The target is a DUF6455 domain-containing protein from Paracoccaceae.

Target sequence: MMGYVEAPKAWGLTRGMGRVVGVNLTDAVVEGWLTRGELADLVDRCQACGRSEDCTRWLAHVVRAEALPAFCPNKAGIESLVAR

Starting nanobody, numbered sequentially along the chain: EVQLVESGGGLVQPGGSLRLSCAASGRTSDTYSMGWYRQAPGKGRELVAGIRSSDGHIGYADSVKGRFTISRDNAKNTLYLQMNSLRPEDTAVYYCAFNPGKYFRKRPSAVKYWGQGTLVTVSS

The two are predicted to dock like this:
């Protein structure tokens, strides 16, 4: 449990960013490629980001992408889990 | 600069076991990840097991979970992969990898250091 009661929007945006680049964050945790604490850190960074409007707008227009936008504080962490 | 030398590959019957070793030298980073990738004929490399220096956290691909065990002997700078209950689909060249930084690198092109590979053949 990652504080998801306190940050449901941030969780949704974080998960959305993963999905667009082909990363299932919960599967990554189950397989051990990402710890529960690291997932919580991703969500915390998203909550503190200050760019949620840009993130929401980008996600509304993008179904799939090869890379996350440069403004995303989770770009490096999420992209490390891309298999291809 | 890091150098990696794998050993322990060979021919084994289905259901058998092998233990791979990867001797690492020249490492300069306190924070890193190491792992085993495999490349079956005609396929790309895939990460099958990994371990991180920072917290010792371990990951396994779903296809090997419960059958393979990764471990590290820090005193010998050696990474191991114990492979049990081997199946023909485990046949591949197995590569040791080393990456500076705390994250596993699932994409092979993002891996910084590779060993030469050791062939594992599972056939009756």
């Amino acid at each position: 449990m990652m504080g998801y009661v306190e940050a449901p929007k941030a969780w949704g945006l974080t998960r959305g960013m993963g999905r667009v680049v082909g990363v299932n964050l919960t599967d990554a945790v189950v397989e051990g490629w990402l710890t529960r604490g690291e997932l919580a850190d991703l969500v915390d960074r998203c909550q503190a980001c200050g760019r949620s409007e840009d993130c929401t707008r980008w996600l509304a227009h993008v179904v799939r992408a090869e890379a996350l936008p440069a403004f995303c504080p989770n770009k490096a962490g999420i992209e490390s889990l891309v298999a291809r | 600069e890091v150098q990696l030398v794998e050993s322990g590959g060979g021919l084994v019957q289905p259901g058998g076991s092998l233990r791979l070793s990867c001797a690492a030298s020249g490492r300069t980073s306190d924070t890193y990840s190491m792992g085993w990738y495999r490349q079956a004929p005609g396929k790309g490399r895939e990460l099958v097991a990994g371990i991180r220096s920072s917290d010792g956290h371990i990951g396994y691909a779903d296809s090997v979970k419960g059958r393979f065990t990764i471990s590290r002997d820090n005193a010998k700078n050696t990474l191991y992969l114990q492979m049990n209950s081997l199946r023909p689909e485990d046949t591949a060249v197995y590569y040791c990898a080393f990456n500076p930084g705390k994250y596993f690198r699932k994409r092979p092109s993002a891996v910084k250091y590779w060993g030469q590979g050791t062939l594992v053949t599972v056939s009756s």

All structures and outcomes here come from computer prediction, and none has been measured in an experiment.

## Variant 1: Phe104 to Leu

Phe104, in the binder's CDR3, packs against the target's Trp33. With Leu there, the nanobody is predicted to bind more weakly than the starting design, which remains the reference. The variant has no reliably modelled pose, but a flat aromatic ring probably suits the tryptophan better than a branched chain does.

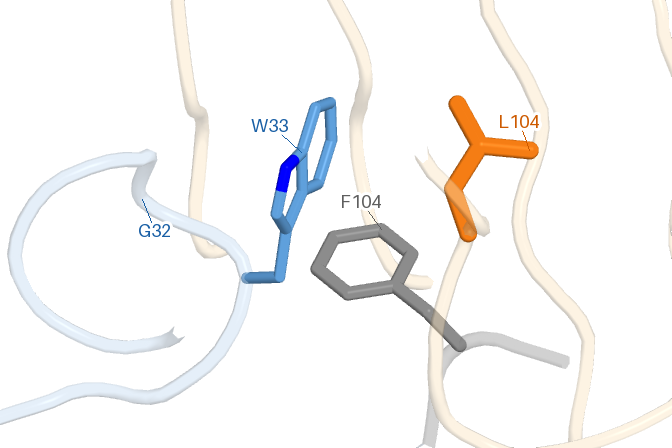
Phe104 to Leu beside target Gly32 and Trp33, with the old side chain gray, the new one orange and target residues blue. The close-ups each come from a single predicted structure, whose polar contacts are dashed; the discussion ignores those that don't recur across predictions.

## Variant 2: Tyr103 to Arg

The neighboring binder residue, Tyr103, rests on Gly77 and Ser80 in a target helix. The Arg variant is expected to be a stronger binder and becomes the reference. Arg keeps those contacts and also reaches Ala76, which suggests that a long, flexible chain follows this surface better than a rigid ring.

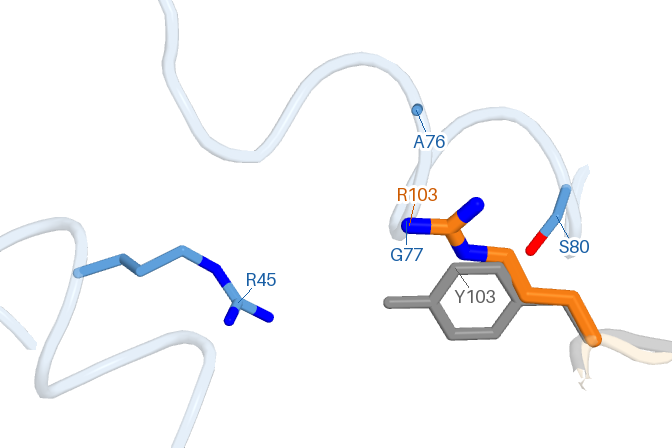
Tyr103 to Arg, with target Arg45, Ala76, Gly77 and Ser80.

## Variant 3: Arg52 to His

In CDR2, Arg52 forms a salt bridge with the target's Glu38. The His variant is predicted to bind far more weakly and is dropped. Its placement on the target is uncertain. Being shorter and mostly uncharged, His probably cannot sustain the bridge.

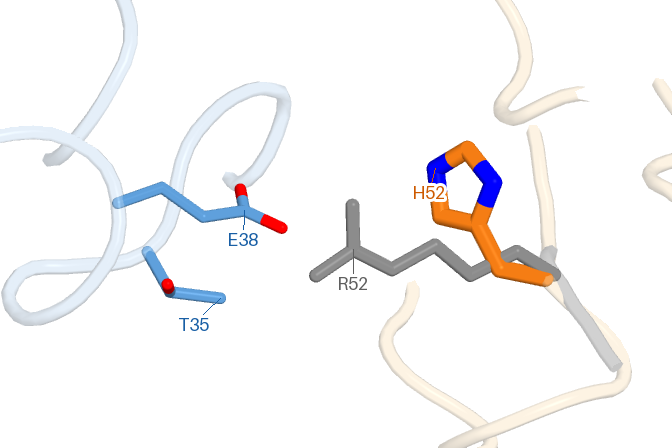
Arg52 to His, overlaid on the earlier design's pose, with target Thr35 and Glu38.

## Variant 4: Arg103 to Phe

The reference's Arg103 lies across target Ala76, Gly77 and Ser80. Phe is expected to make a weaker binder, so Arg stays. Like the original Tyr, it touches Gly77 and Ser80 but misses Ala76. The binder's Asp55 also ends up near the target's Glu38, where repulsion may add to the cost.

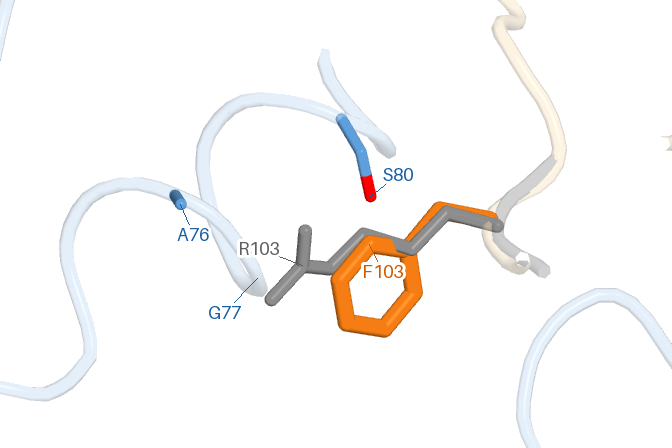
Arg103 to Phe, with target Ala76, Gly77 and Ser80.

## Variant 5: Phe104 to Val

This mutation puts a small, branched side chain in place of the ring that meets target Trp33. Predicted binding is much weaker, and Phe is kept. No dependable pose emerges; Val is likely too short to cover the tryptophan.

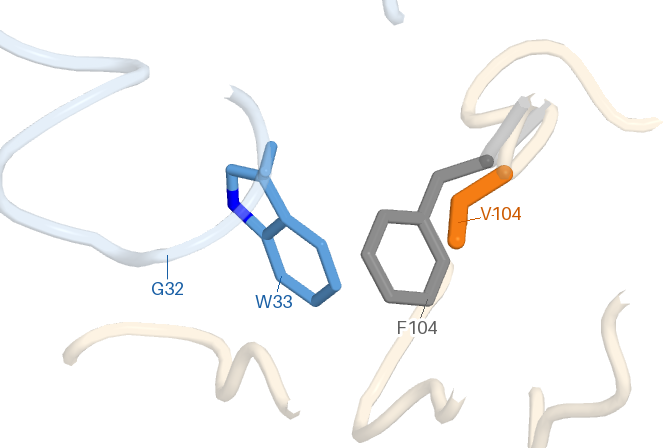
Phe104 to Val, with target Gly32 and Trp33.

## Variant 6: Phe104 to Leu, with Arg103

Leu again replaces the Phe that packs on target Trp33, now in the reference carrying Arg103. This variant is predicted to bind far more weakly and is set aside. Its pose is again unresolved, and Arg103 does not appear to compensate for the missing ring.

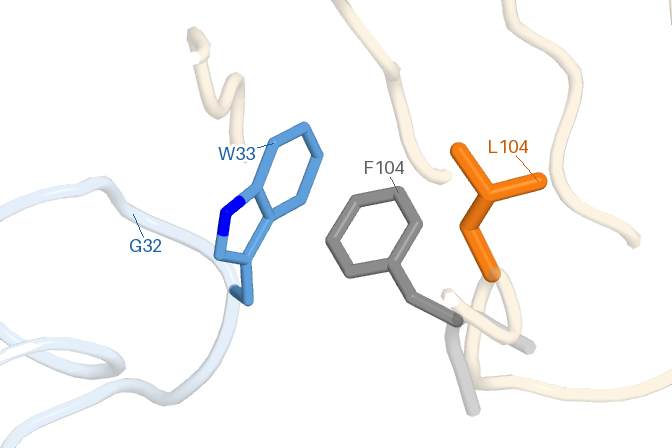
Phe104 to Leu, with target Gly32 and Trp33.

## Variant 7: Arg107 to Asp

Arg107, in CDR3, packs against Val82 and Arg84 at the target's C-terminal end and hydrogen bonds to the backbone of both. The Asp variant is expected to be a weaker binder, leaving the reference unchanged.

Asp gains a salt bridge with Arg84 and keeps the backbone pairing with Val82, but loses the packing on Val82 and the bond to Arg84's backbone. Elsewhere, binder Lys106 gains a salt bridge with target Glu31, while binder His57 stops packing on Gly32. The lost contacts seem to outweigh the new charge pairs.

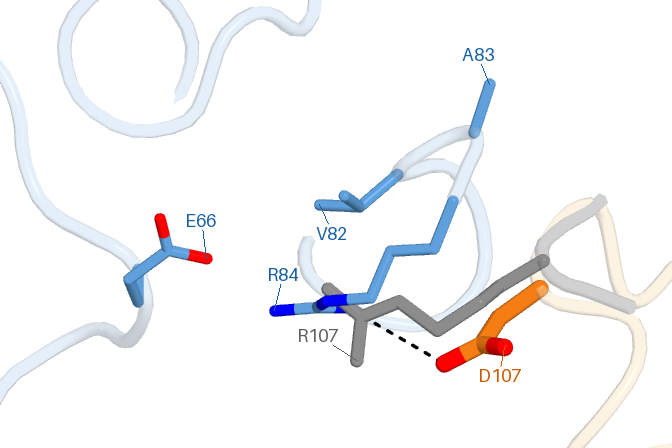
Arg107 to Asp, with target Glu66, Val82, Ala83 and Arg84.

## Variant 8: Gly59 to Pro

Gly59, in CDR2, only grazes the target's Glu31, Gly32 and Trp33. With Pro, the design is predicted to bind much more weakly, so Gly is retained. The complex cannot be modelled with confidence. Pro adds bulk and constrains the backbone, and either could disturb the adjacent pairing of binder Tyr60 with target Glu31.

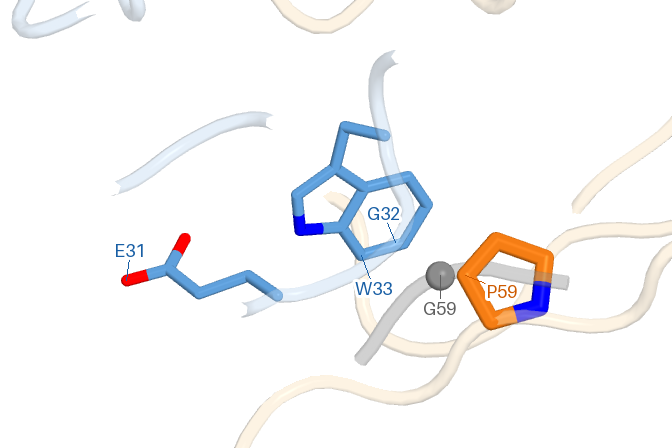
Gly59 to Pro, with target Glu31, Gly32 and Trp33.

## Variant 9: Ser33 to Thr

The binder's Ser33, in CDR1, has no lasting contact with the target. The Thr variant is predicted to bind more tightly and takes over as the reference. Thr makes no steady contact either, though binder Arg107 gains a backbone hydrogen bond with target Ser80, and His57 stops packing on Gly32. The contacts do not clearly explain the gain, which may reflect an indirect effect on the binder's loops.

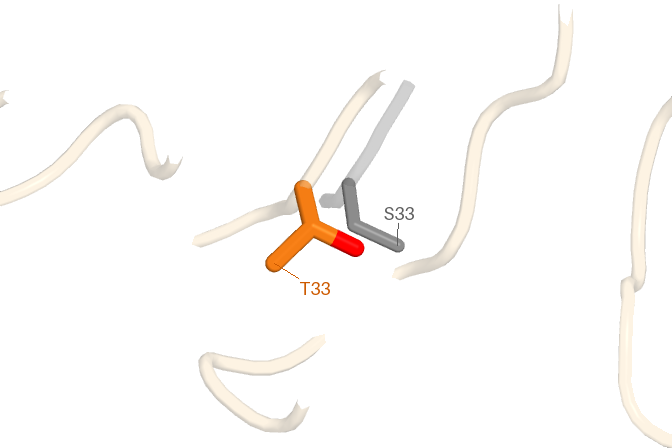
Ser33 to Thr, with no target residue close enough to be drawn.

## Variant 10: Gly59 to Met

Met introduces a flexible, hydrophobic side chain where Gly59 brushes target Glu31, Gly32 and Trp33. The expected result is a far weaker binder, and the mutation is discarded. No pose is well defined. Since Met lacks proline's backbone constraint, a shortage of room becomes the likelier explanation.

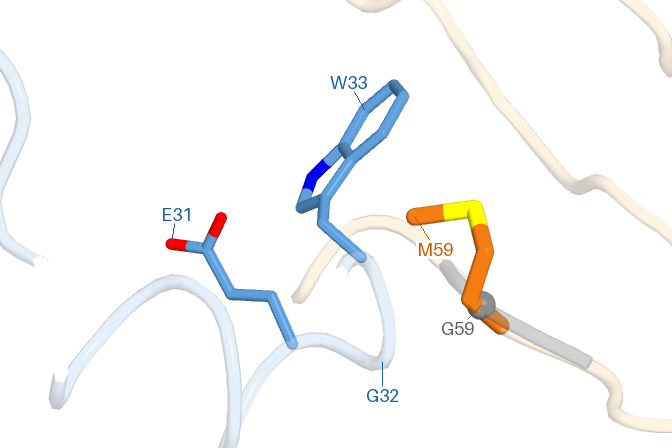
Gly59 to Met, with target Glu31, Gly32 and Trp33.

## Variant 11: Gly59 to Glu

The same Gly, lightly touching target Glu31 through Trp33, now becomes acidic. This variant is also predicted to bind far more weakly, and the reference stands. Its position is uncertain too. Repulsion from Glu31 may contribute, but crowding would account for Pro, Met and Glu alike.

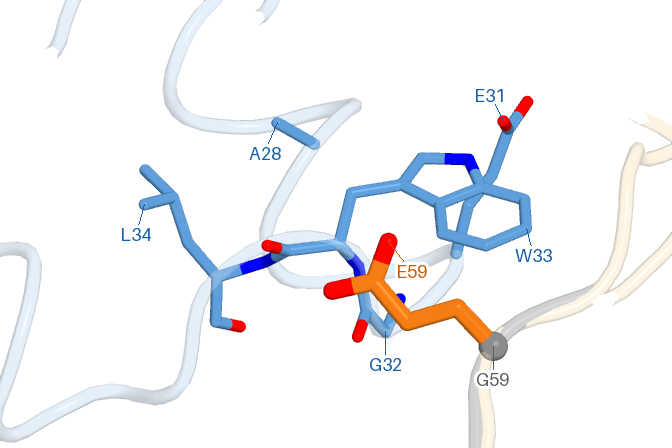
Gly59 to Glu, overlaid on the earlier design's pose, with target Ala28 and Glu31 through Leu34.

## Variant 12: Arg105 to Glu

In the reference, Arg105 of CDR3 makes only glancing contact with target Ser80. The Glu variant is expected to be a stronger binder and is carried forward as the reference. Glu packs against Ser80, while binder Arg107 gives up its backbone bond to that residue. No salt bridge appears at position 105, so the gain may come from a better fit or from less positive charge in a very basic loop.

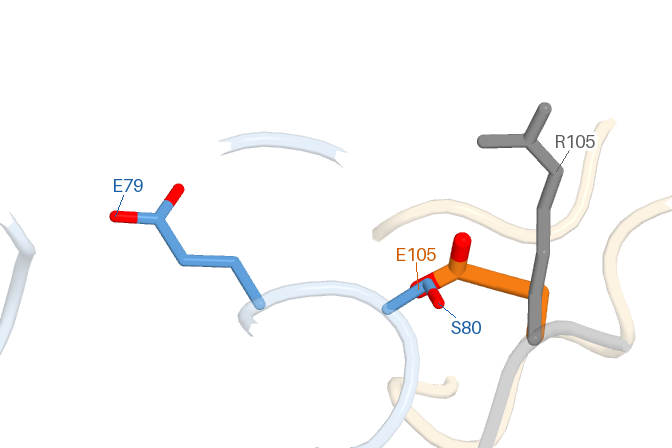
Arg105 to Glu, with target Glu79 and Ser80.

## Variant 13: Glu105 to Gln

Gln keeps the shape of the Glu that packs on target Ser80 but removes its charge. Predicted binding is essentially unchanged, and Glu stays in the reference. Gln makes the same contact, while binder Arg107 comes near the like-charged target Arg84. A negative charge at position 105 therefore seems unnecessary.

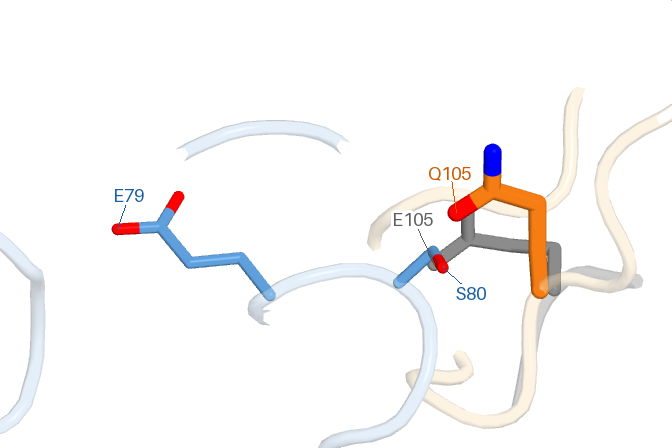
Glu105 to Gln, with target Glu79 and Ser80.

## Variant 14: Arg103 to Tyr

This mutation restores the starting residue where Arg103 covers target Ala76, Gly77 and Ser80. The variant is predicted to bind much more weakly and is not kept. This time Tyr leaves that patch, packing on target Glu38 and hydrogen bonding to target Arg45. Those contacts apparently cannot replace the hold on the helix.

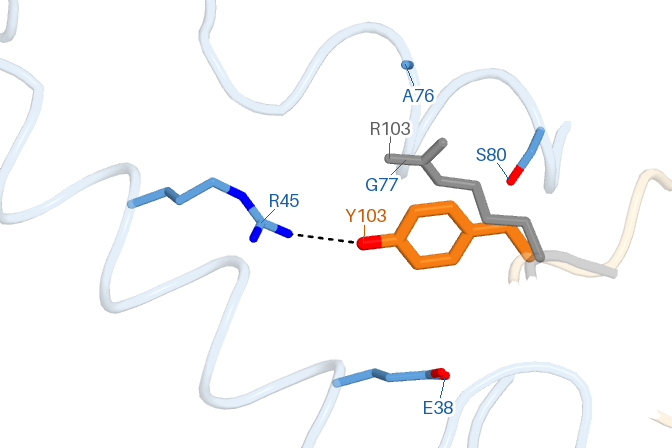
Arg103 to Tyr, with target Glu38, Arg45, Ala76, Gly77 and Ser80.

## Variant 15: Phe104 to Trp

A larger aromatic replaces the Phe lying against target Trp33. This is expected to be a far weaker binder, so Phe remains. The new Trp still packs on Trp33 and bonds to its backbone, and its own backbone bonds to target Ser80. However, binder Arg103 loses its packing on Gly77, and Glu105 its packing on Ser80. The bigger ring probably pushes its neighbors out of place.

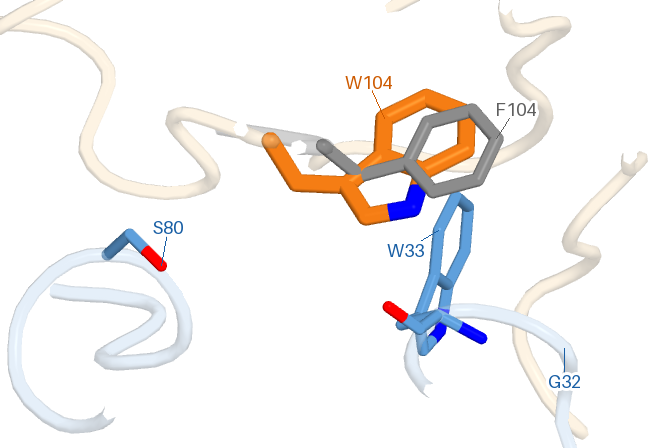
Phe104 to Trp, with target Gly32, Trp33 and Ser80.

## Variant 16: Arg103 to Ile

Ile puts a shorter, hydrophobic chain where Arg103 spans target Ala76, Gly77 and Ser80. The design is predicted to bind more weakly, and Arg is retained. Ile only skims Ser80, which supports the idea that this position needs reach.

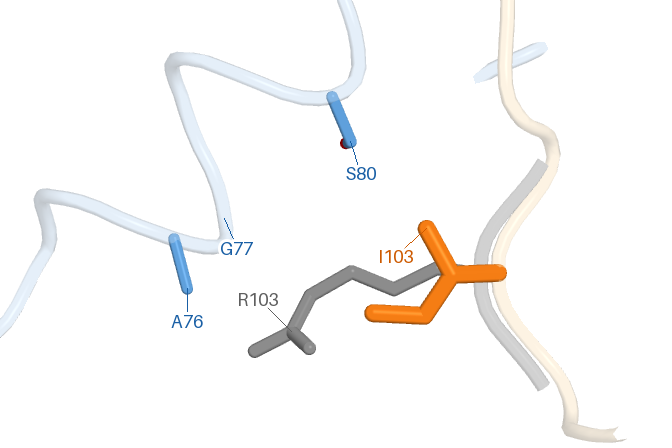
Arg103 to Ile, with target Ala76, Gly77 and Ser80.

## The final design and the target's preferences

The best design is variant 12, combining Ser33 to Thr, Tyr103 to Arg and Arg105 to Glu. It is predicted to bind far more tightly than the starting nanobody, with a confidently modelled interface.

Final sequence: EVQLVESGGGLVQPGGSLRLSCAASGRTSDTYTMGWYRQAPGKGRELVAGIRSSDGHIGYADSVKGRFTISRDNAKNTLYLQMNSLRPEDTAVYYCAFNPGKRFEKRPSAVKYWGQGTLVTVSS

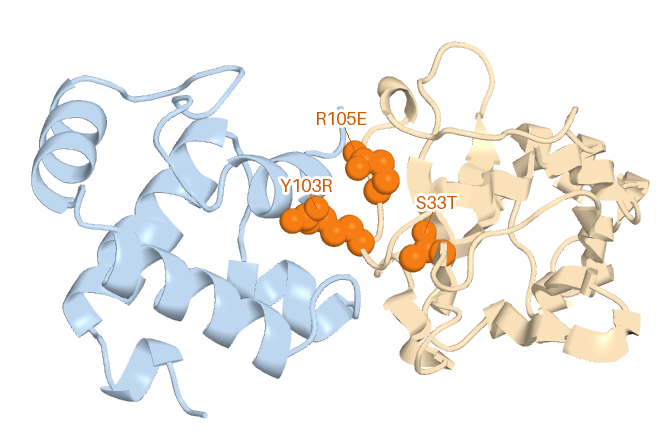
The final complex, with the target pale blue, the binder pale orange and the side chains that differ from the start as orange spheres.

The predictions favor a binder that holds two stretches of the target. From Val30 to Glu38, the target's Trp33 is surrounded by binder Leu47, Phe104 and Lys106. His57, Tyr60 and Lys65 hydrogen bond to the target backbone, and Arg52 pairs with Glu38. Here the preference is for Phe at 104, a long cationic side chain at 52, and Gly at 59, where there seems to be little room.

Along the target's C-terminal stretch, the predictions favor Arg at 103 to span Ala76, Gly77 and Ser80, and Glu or Gln at 105 against Ser80. Binder Lys106 and Arg107 pair with the backbone of Ser80 and Val82, and Arg107 now forms a salt bridge with target Glu79. Thr is preferred to Ser at binder position 33, for reasons that remain unclear.

The changes to avoid, on these predictions, are aliphatic or larger residues at 104, added bulk at 59, His at 52, and Tyr, Phe or Ile at 103. Asp at 107 is also disfavored, even though it makes a salt bridge with the target's Arg84.